Nanobody design against a Planctomycetota helix-turn-helix protein

The target is a helix-turn-helix domain protein from Planctomycetota, or possibly one domain of it.

Target sequence: MLSDHDIDRIADRIIEALGGRLSQSNEILDVHGAAELLGCSVPTIERRTRDGSIPSVRIGRLRRYRRADLLALNAKGGPCDA

Starting nanobody, numbered sequentially like the target: EVQLVESGGGLVQPGGSLRLSCAASGVTSGNNLMGWFRQAPGKGREFVATHLILDGIVRTNYADSVKGRFTISRDNAGNSVYLQMNSLRAEDTAVYYCLFARITLGPDLELDTYWGQGTQVTVSS

In silico complex, binder last:
């Protein structure tokens, strides 16, 4: 089911989404910032978020994206593809 | 309705100790996180310590700046969380906020978050 690694990863995502670390290596972006970083439209980011291709944390109506997670997606052939 | 009430803040000299408490009401069991974040004047809210429950598995996490000095604990009922703060330093001065977050696992992580009013901790000579 959930491994120790999965649990630790989930903890990190929650902590960063709620206030983040003081480290600047993990900037947190909204959907507009994610779209700008990846070079996709906002609707594309929203689609890729809903299908699980782009990791995010949703707090009510707000979605938060970690810059490091988005950059890792670019290294693997960009998430903007339909 | 979830309500969180913090207590235990105050004025203390460097090297001193304080214990923060947070009592939650209206919370449900299941996947959740309780913990402490702090905010110094003119700065963003900063992670301090968290107590995560996922599928019955418990994890605690600490900010590097507080490891070895702060200890988070939670009562057996899970409705209260505590922060034991030892060896306090001036840079620990902040408003400390209790957090409860209900967690729904899915393609994205969905959080239903509730924050306390905050309790002031001041570390000064």
């Amino acid at each position: 089911m959930l491994s120790d690694h999965d649990i630790d990863r989930i903890a990190d995502r929650i902590i960063e989404a709620l206030g983040g670390r003081l480290s600047q290596s993990n900037e947190i972006l909204d959907v507009h910032g994610a779209a700008e970083l990846l070079g996709c439209s906002v609707p594309t980011i929203e689609r890729r978020t809903r299908d699980g291709s782009i990791p995010s944390v949703r707090i009510g109506r707000l979605r938060r994206y970690r810059r490091a997670d988005l950059l890792a997606l670019n290294a693997k052939g960009g998430p903007c593809d339909a | 309705e979830v309500q969180l009430v913090e207590s235990g803040g105050g004025l203390v000299q460097p090297g001193g100790s304080l214990r923060l408490s947070c009592a939650a009401s209206g919370v449900t069991s299941g996947n959740n996180l309780m913990g402490w974040f702090r905010q110094a004047p003119g700065k963003g809210r900063e992670f301090v310590a968290t107590h995560l429950i996922l599928d019955g598995i418990v994890r605690t996490n600490y900010a590097d700046s507080v490891k070895g000095r702060f200890t988070i604990s939670r009562d057996n009922a899970g409705n209260s969380v505590y922060l034991q703060m030892n060896s306090l330093r001036a840079e620990d001065t902040a408003v400390y906020y209790c957090l409860f977050a209900r967690i729904t696992l899915g393609p994205d992580l969905e959080l239903d978050t509730y924050w306390g009013q905050g309790t002031q901790v001041t570390v000064s000579s």

All structures and binding outcomes here are computational predictions, and none has been measured.

1. How does L52I/D108E, in CDR2 and CDR3, compare with the starting design? Result: Predicted affinity increases, and this variant becomes the baseline. Binder I52 rests on target A11, as leucine did. E108 keeps the salt bridge to target R63, adds one to R58, and packs against T49 and R50 instead of S56. Glutamate's longer reach may outweigh a few contacts lost elsewhere, though neither replacement is tested alone.

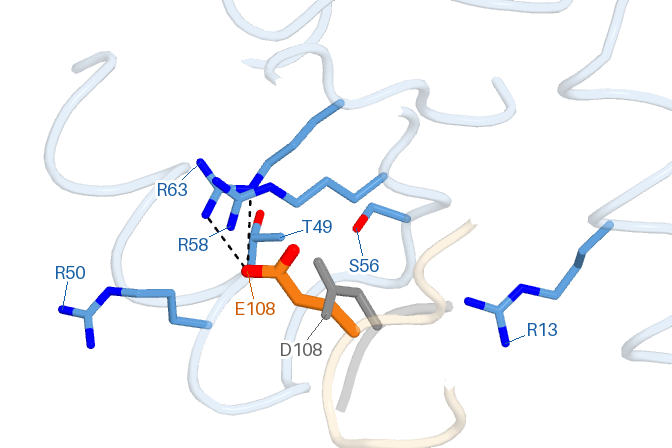
D108E, with the old side chain in gray, the new one in orange, and target residues including R50, R58 and R63 in blue. Throughout, dashed lines are the polar contacts of just the one model drawn; the text follows the consensus of the predictions, so the two can differ.

2. What follows from R59N/P107L, in CDR2 and CDR3? Result: The variant is expected to be a much weaker binder. In the baseline, binder R59 forms salt bridges with target D4 and D8, and P107 lies against target D51. Neutral asparagine cannot supply that charge pairing, but the variant has no reliable docked model, and either replacement could be responsible.

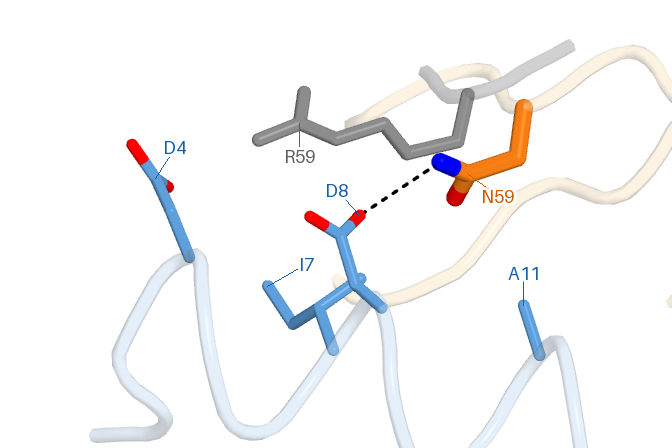
R59N with target D4, I7, D8 and A11.

3. Does L99I, at the base of CDR3, make a difference? Result: Predicted affinity is about the same, so the baseline stays. Both side chains pack against target L18, suggesting that this hydrophobic contact tolerates a change in branching.

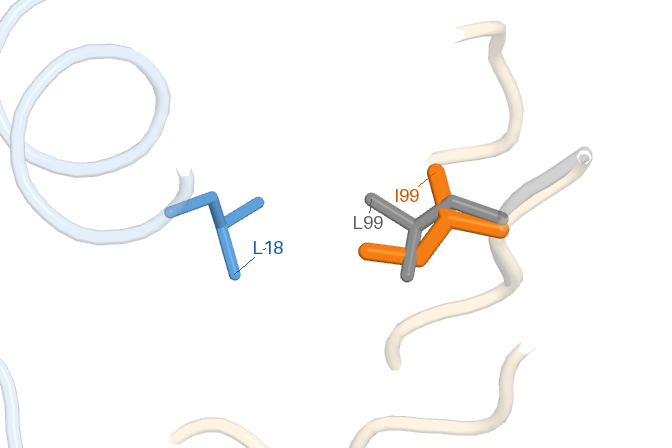
L99I with target L18.

4. How does L54Y/P107D, in CDR2 and CDR3, fare? Result: It comes out far behind in the prediction. The baseline's L54 sits against I7 and I10 on a target helix, while the variant cannot be placed with confidence. Tyrosine may crowd that patch, or aspartate may be repelled by target D51.

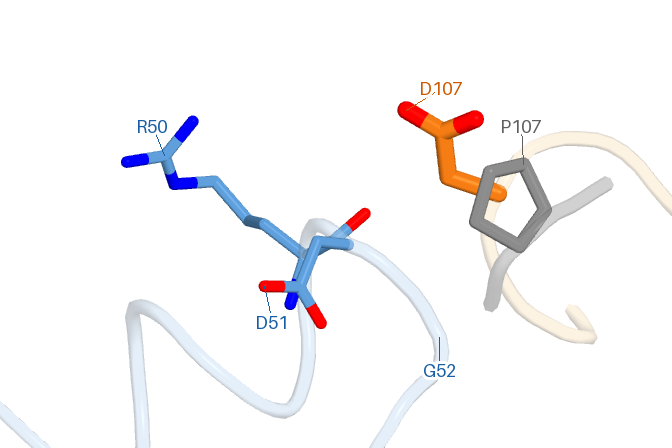
P107D overlaid on the baseline pose, with target R50, D51 and G52.

5. What is the effect of D55S in CDR2? Result: The prediction is essentially level, and the baseline is kept. Binder D55 packs against L2 near the target's N-terminus, whereas serine only grazes it. Neither that packing nor the negative charge appears essential.

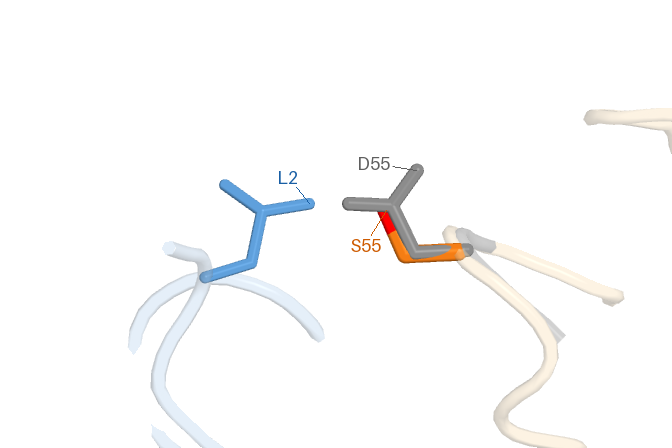
D55S with target L2.

6. What happens with L33R/P107V, in CDR1 and CDR3? Result: Predicted affinity decreases sharply. Binder L33 lies at the edge of target I14 and L18, a nonpolar surface that would poorly accommodate a charge. Valine also removes proline's constraint on the loop beside target D51. With no dependable pose, these explanations remain inferences.

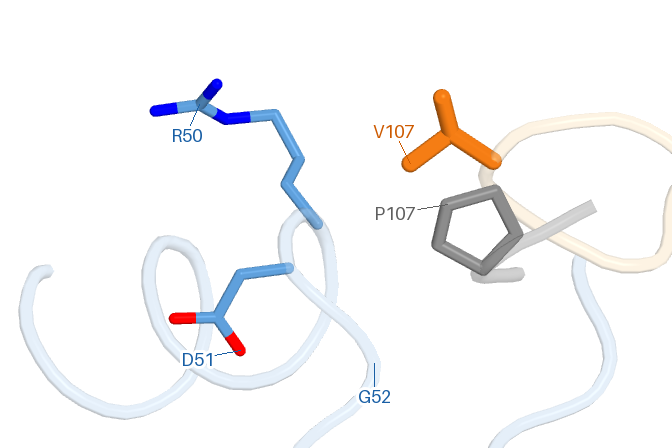
P107V overlaid on the baseline pose, with target R50, D51 and G52.

7. Where does the CDR3 pair L105F/P107T land? Result: It falls far behind in the prediction. Baseline L105 only brushes target L2 and I10, and P107 meets target D51. A bulkier ring or an altered loop shape might disturb the fit, but no convincing complex emerges to show which.

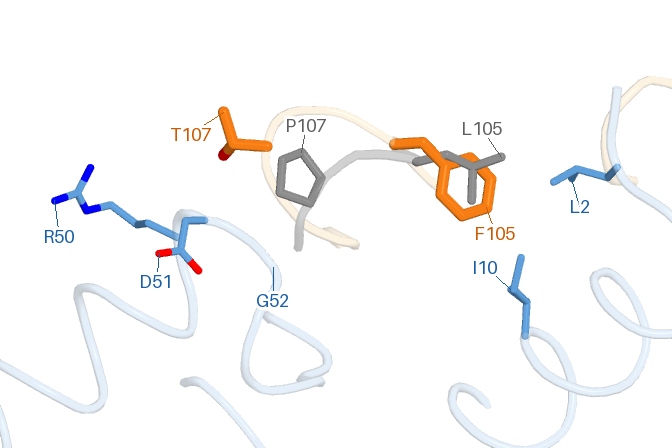
L105F/P107T overlaid on the baseline pose, with target L2, I10 and R50 to G52.

8. How does L99Y/L111F, both in CDR3, compare? Result: A much weaker binder is expected, and its placement is uncertain. Baseline L111 nestles among target I14, L18, V57 and I59, where helix meets strand, and its backbone hydrogen-bonds to target R58. Binder L99 also touches that L18, so two aromatic rings may overfill the space.

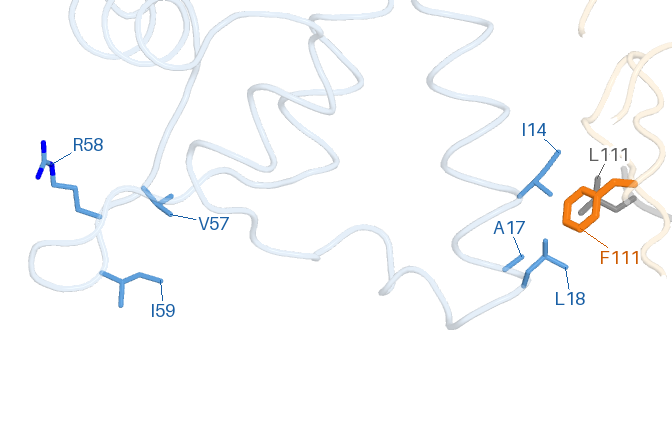
L111F with target I14, L18, V57 and I59.

9. What about L99T/L111M at the same positions? Result: Predicted affinity decreases. Binder M111 retains leucine's contacts, but the shorter T99 has no consistent contact with the target. Binder L33, T113 and W115 now pack against target L18, evidently without compensating. The cause could be the lost contact at 99 or methionine's greater flexibility.

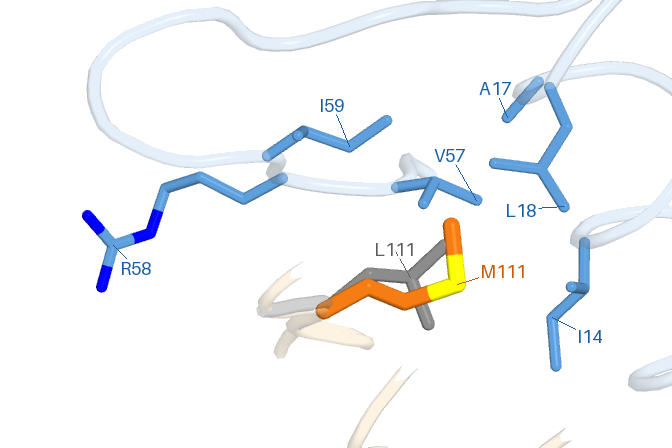
L111M with target I14, L18, V57 and I59.

10. What does L33W/I103L, in CDR1 and CDR3, do? Result: The variant comes out far behind in the prediction. In the baseline, I103 packs against target I14, and L33 skims I14 and L18. Tryptophan is the more drastic change and may not fit, but without a trustworthy pose or separate tests, leucine could also contribute.

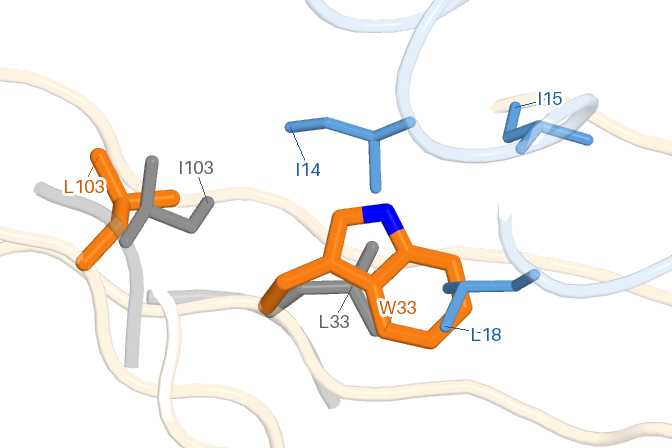
L33W/I103L overlaid on the baseline pose, with target I14, I15 and L18.

11. Does L109I in CDR3 change the outcome? Result: The variant is expected to be a stronger binder and becomes the baseline. Binder I109 keeps the packing against target I10, I14 and V57 and the backbone hydrogen bond to R58. It restores a backbone bond to target S56, lost in the first variant, and binder E108 also gains a hydrogen bond to S56. Beta-branched isoleucine favors an extended backbone, which plausibly helps CDR3 pair with the target's strand.

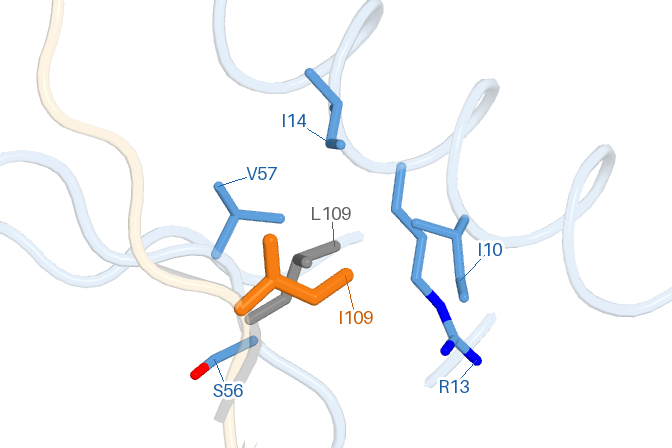
L109I with target I10, R13, I14, S56 and V57.

12. How does I103V in CDR3 fare? Result: Predicted affinity holds steady, and the replacement is not kept. Valine still reaches target I14, while binder I109 picks up a contact with target R13. Isoleucine's extra carbon seems dispensable here.

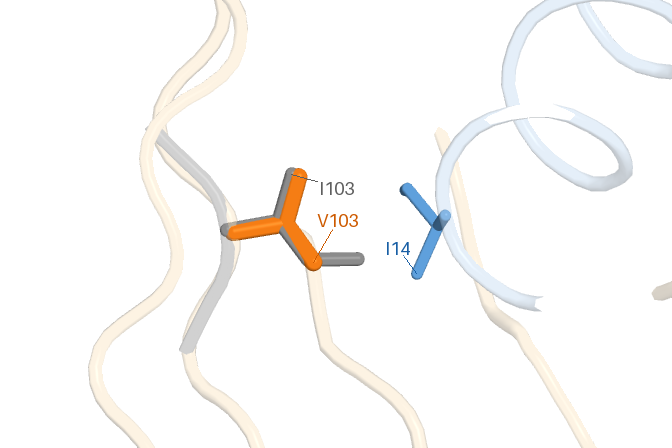
I103V with target I14.

13. What comes of T50H/I57V, both in CDR2? Result: It ties with the baseline in the prediction and is set aside. Binder V57 preserves the contact with target I7. Binder H50 packs against target I15, which threonine hardly reached, and binder L33 joins it there as N61 loses contact. Packing seems mostly redistributed.

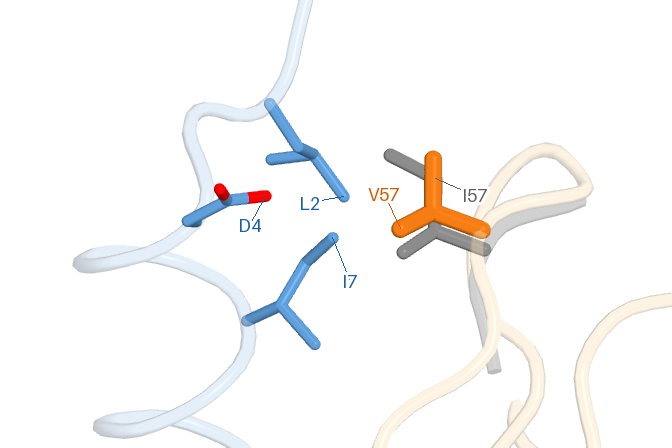
I57V with target L2, D4 and I7.

14. What about I57V/P107Y, in CDR2 and CDR3? Result: It comes out ahead in the prediction, and both replacements enter the baseline. Binder V57 again meets target I7. Where P107 now only skirts target T49 to G52, Y107 packs against T49 and R50 and hydrogen-bonds to R63. Binder E108 trades packing on target T49 for S56 and R63. Tyrosine's long ring and hydroxyl are the likelier source of the gain, although untested alone, and proline is evidently not required.

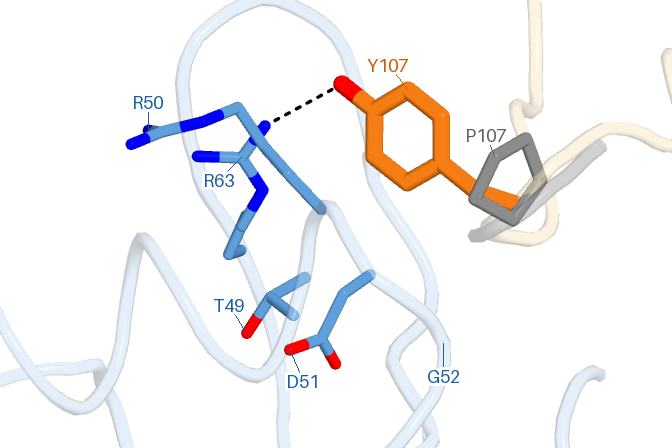
P107Y with target T49, R50, D51 and R63.

15. What does L99Q in CDR3 do? Result: Predicted affinity is roughly unchanged, so leucine stays. Glutamine makes only marginal contact with target L18. Binder L111 also leaves that residue, and binder R59 loses its bridge to target D4, but binder F47 and T50 now pack against L18. Neighbors can apparently sometimes cover for position 99.

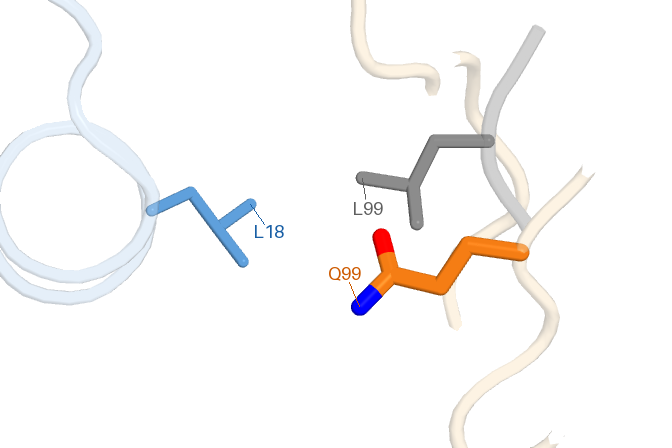
L99Q with target L18.

16. How does D55M in CDR2 compare? Result: The variant is expected to be a weaker binder. In this baseline, D55 packs against target L2 and hydrogen-bonds to its backbone, while methionine makes only glancing contact. Since serine was tolerated in an earlier baseline, a small polar side chain may suit this spot better than a long nonpolar one.

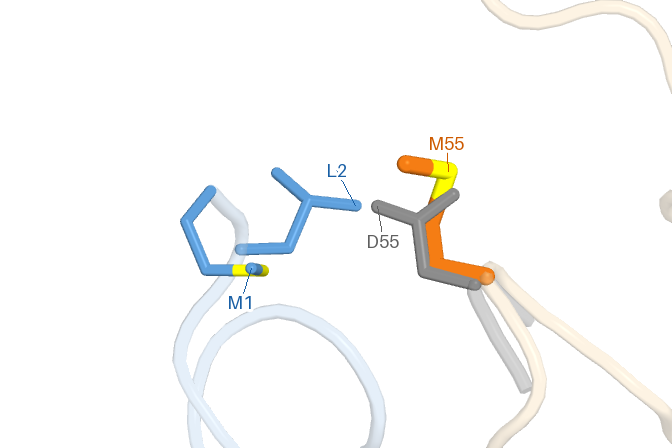
D55M with target M1 and L2.

17. What follows from L33D/L111Y, in CDR1 and CDR3? Result: Predicted affinity decreases steeply. The pose shifts, and binder Y111 gains a backbone bond to target G60 but loses packing against V57. Binder D33 just grazes target L18. Binder F47, R59 and L99 lose contacts with target I15, D4 and L18, respectively. Added bulk, a charge beside a hydrophobic surface, or both may displace the nanobody.

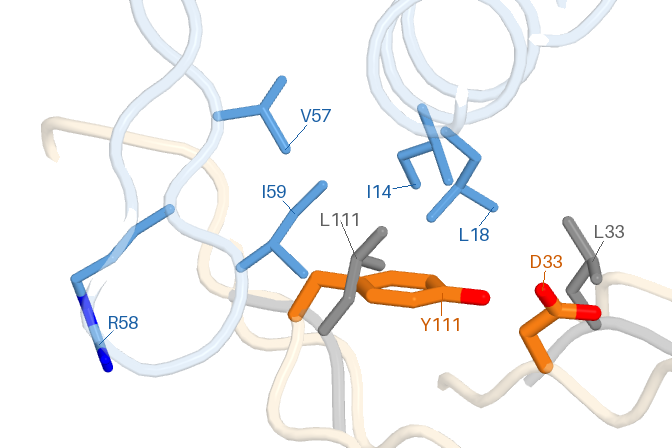
L33D/L111Y with target I14, L18, V57 and I59.

18. How does R59W/L111W, in CDR2 and CDR3, fare? Result: It finishes far behind in the prediction, with no credible pose. Tryptophan at 59 cannot form arginine's salt bridges to target D4 and D8, and at 111 it may be too large for the space among target I14, L18, V57 and I59. Either could be costly.

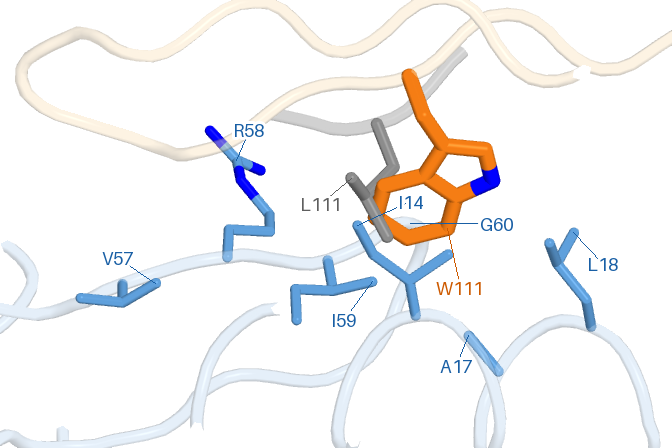
L111W with target I14, L18, V57, I59 and G60.

The best design overall is variant 14, carrying L52I/I57V/P107Y/D108E/L109I. It is expected to be a much stronger binder than the starting design, and its modelled interface has moderate confidence.

Final sequence: EVQLVESGGGLVQPGGSLRLSCAASGVTSGNNLMGWFRQAPGKGREFVATHIILDGVVRTNYADSVKGRFTISRDNAGNSVYLQMNSLRAEDTAVYYCLFARITLGYEIELDTYWGQGTQVTVSS

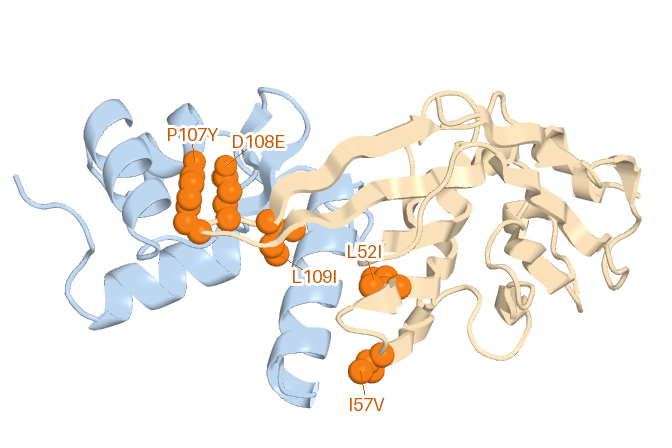
The final complex, with the target in pale blue, the binder in pale orange and side chains that differ from the start as orange spheres.

The predictions favor a binder that covers the target's hydrophobic helix face, from I7 to L18, while pairing CDR3 with the strand at S56 to R58. Binder I109 and L111 do both, with isoleucine preferred over leucine at 109. Aliphatic side chains at binder 52, 54, 57, 99 and 103, along with framework F37 and F47, extend the cover, and 99 and 103 allow some variation.

Around this core, the favored design matches charges: binder R59 with target D4 and D8, E108 with target R58 and R63, and E110 with target R58. Tyrosine at binder 107 reaches target T49, R50 and R63, and a small polar residue suits 55.

The predictions disfavor methionine at 55. They also argue against aromatics at 111, charge or bulk at 33, and giving up R59, though these warnings rest on paired replacements, as do the poor showings of aromatics at 54, 99 and 105 and of leucine, aspartate, valine and threonine at 107.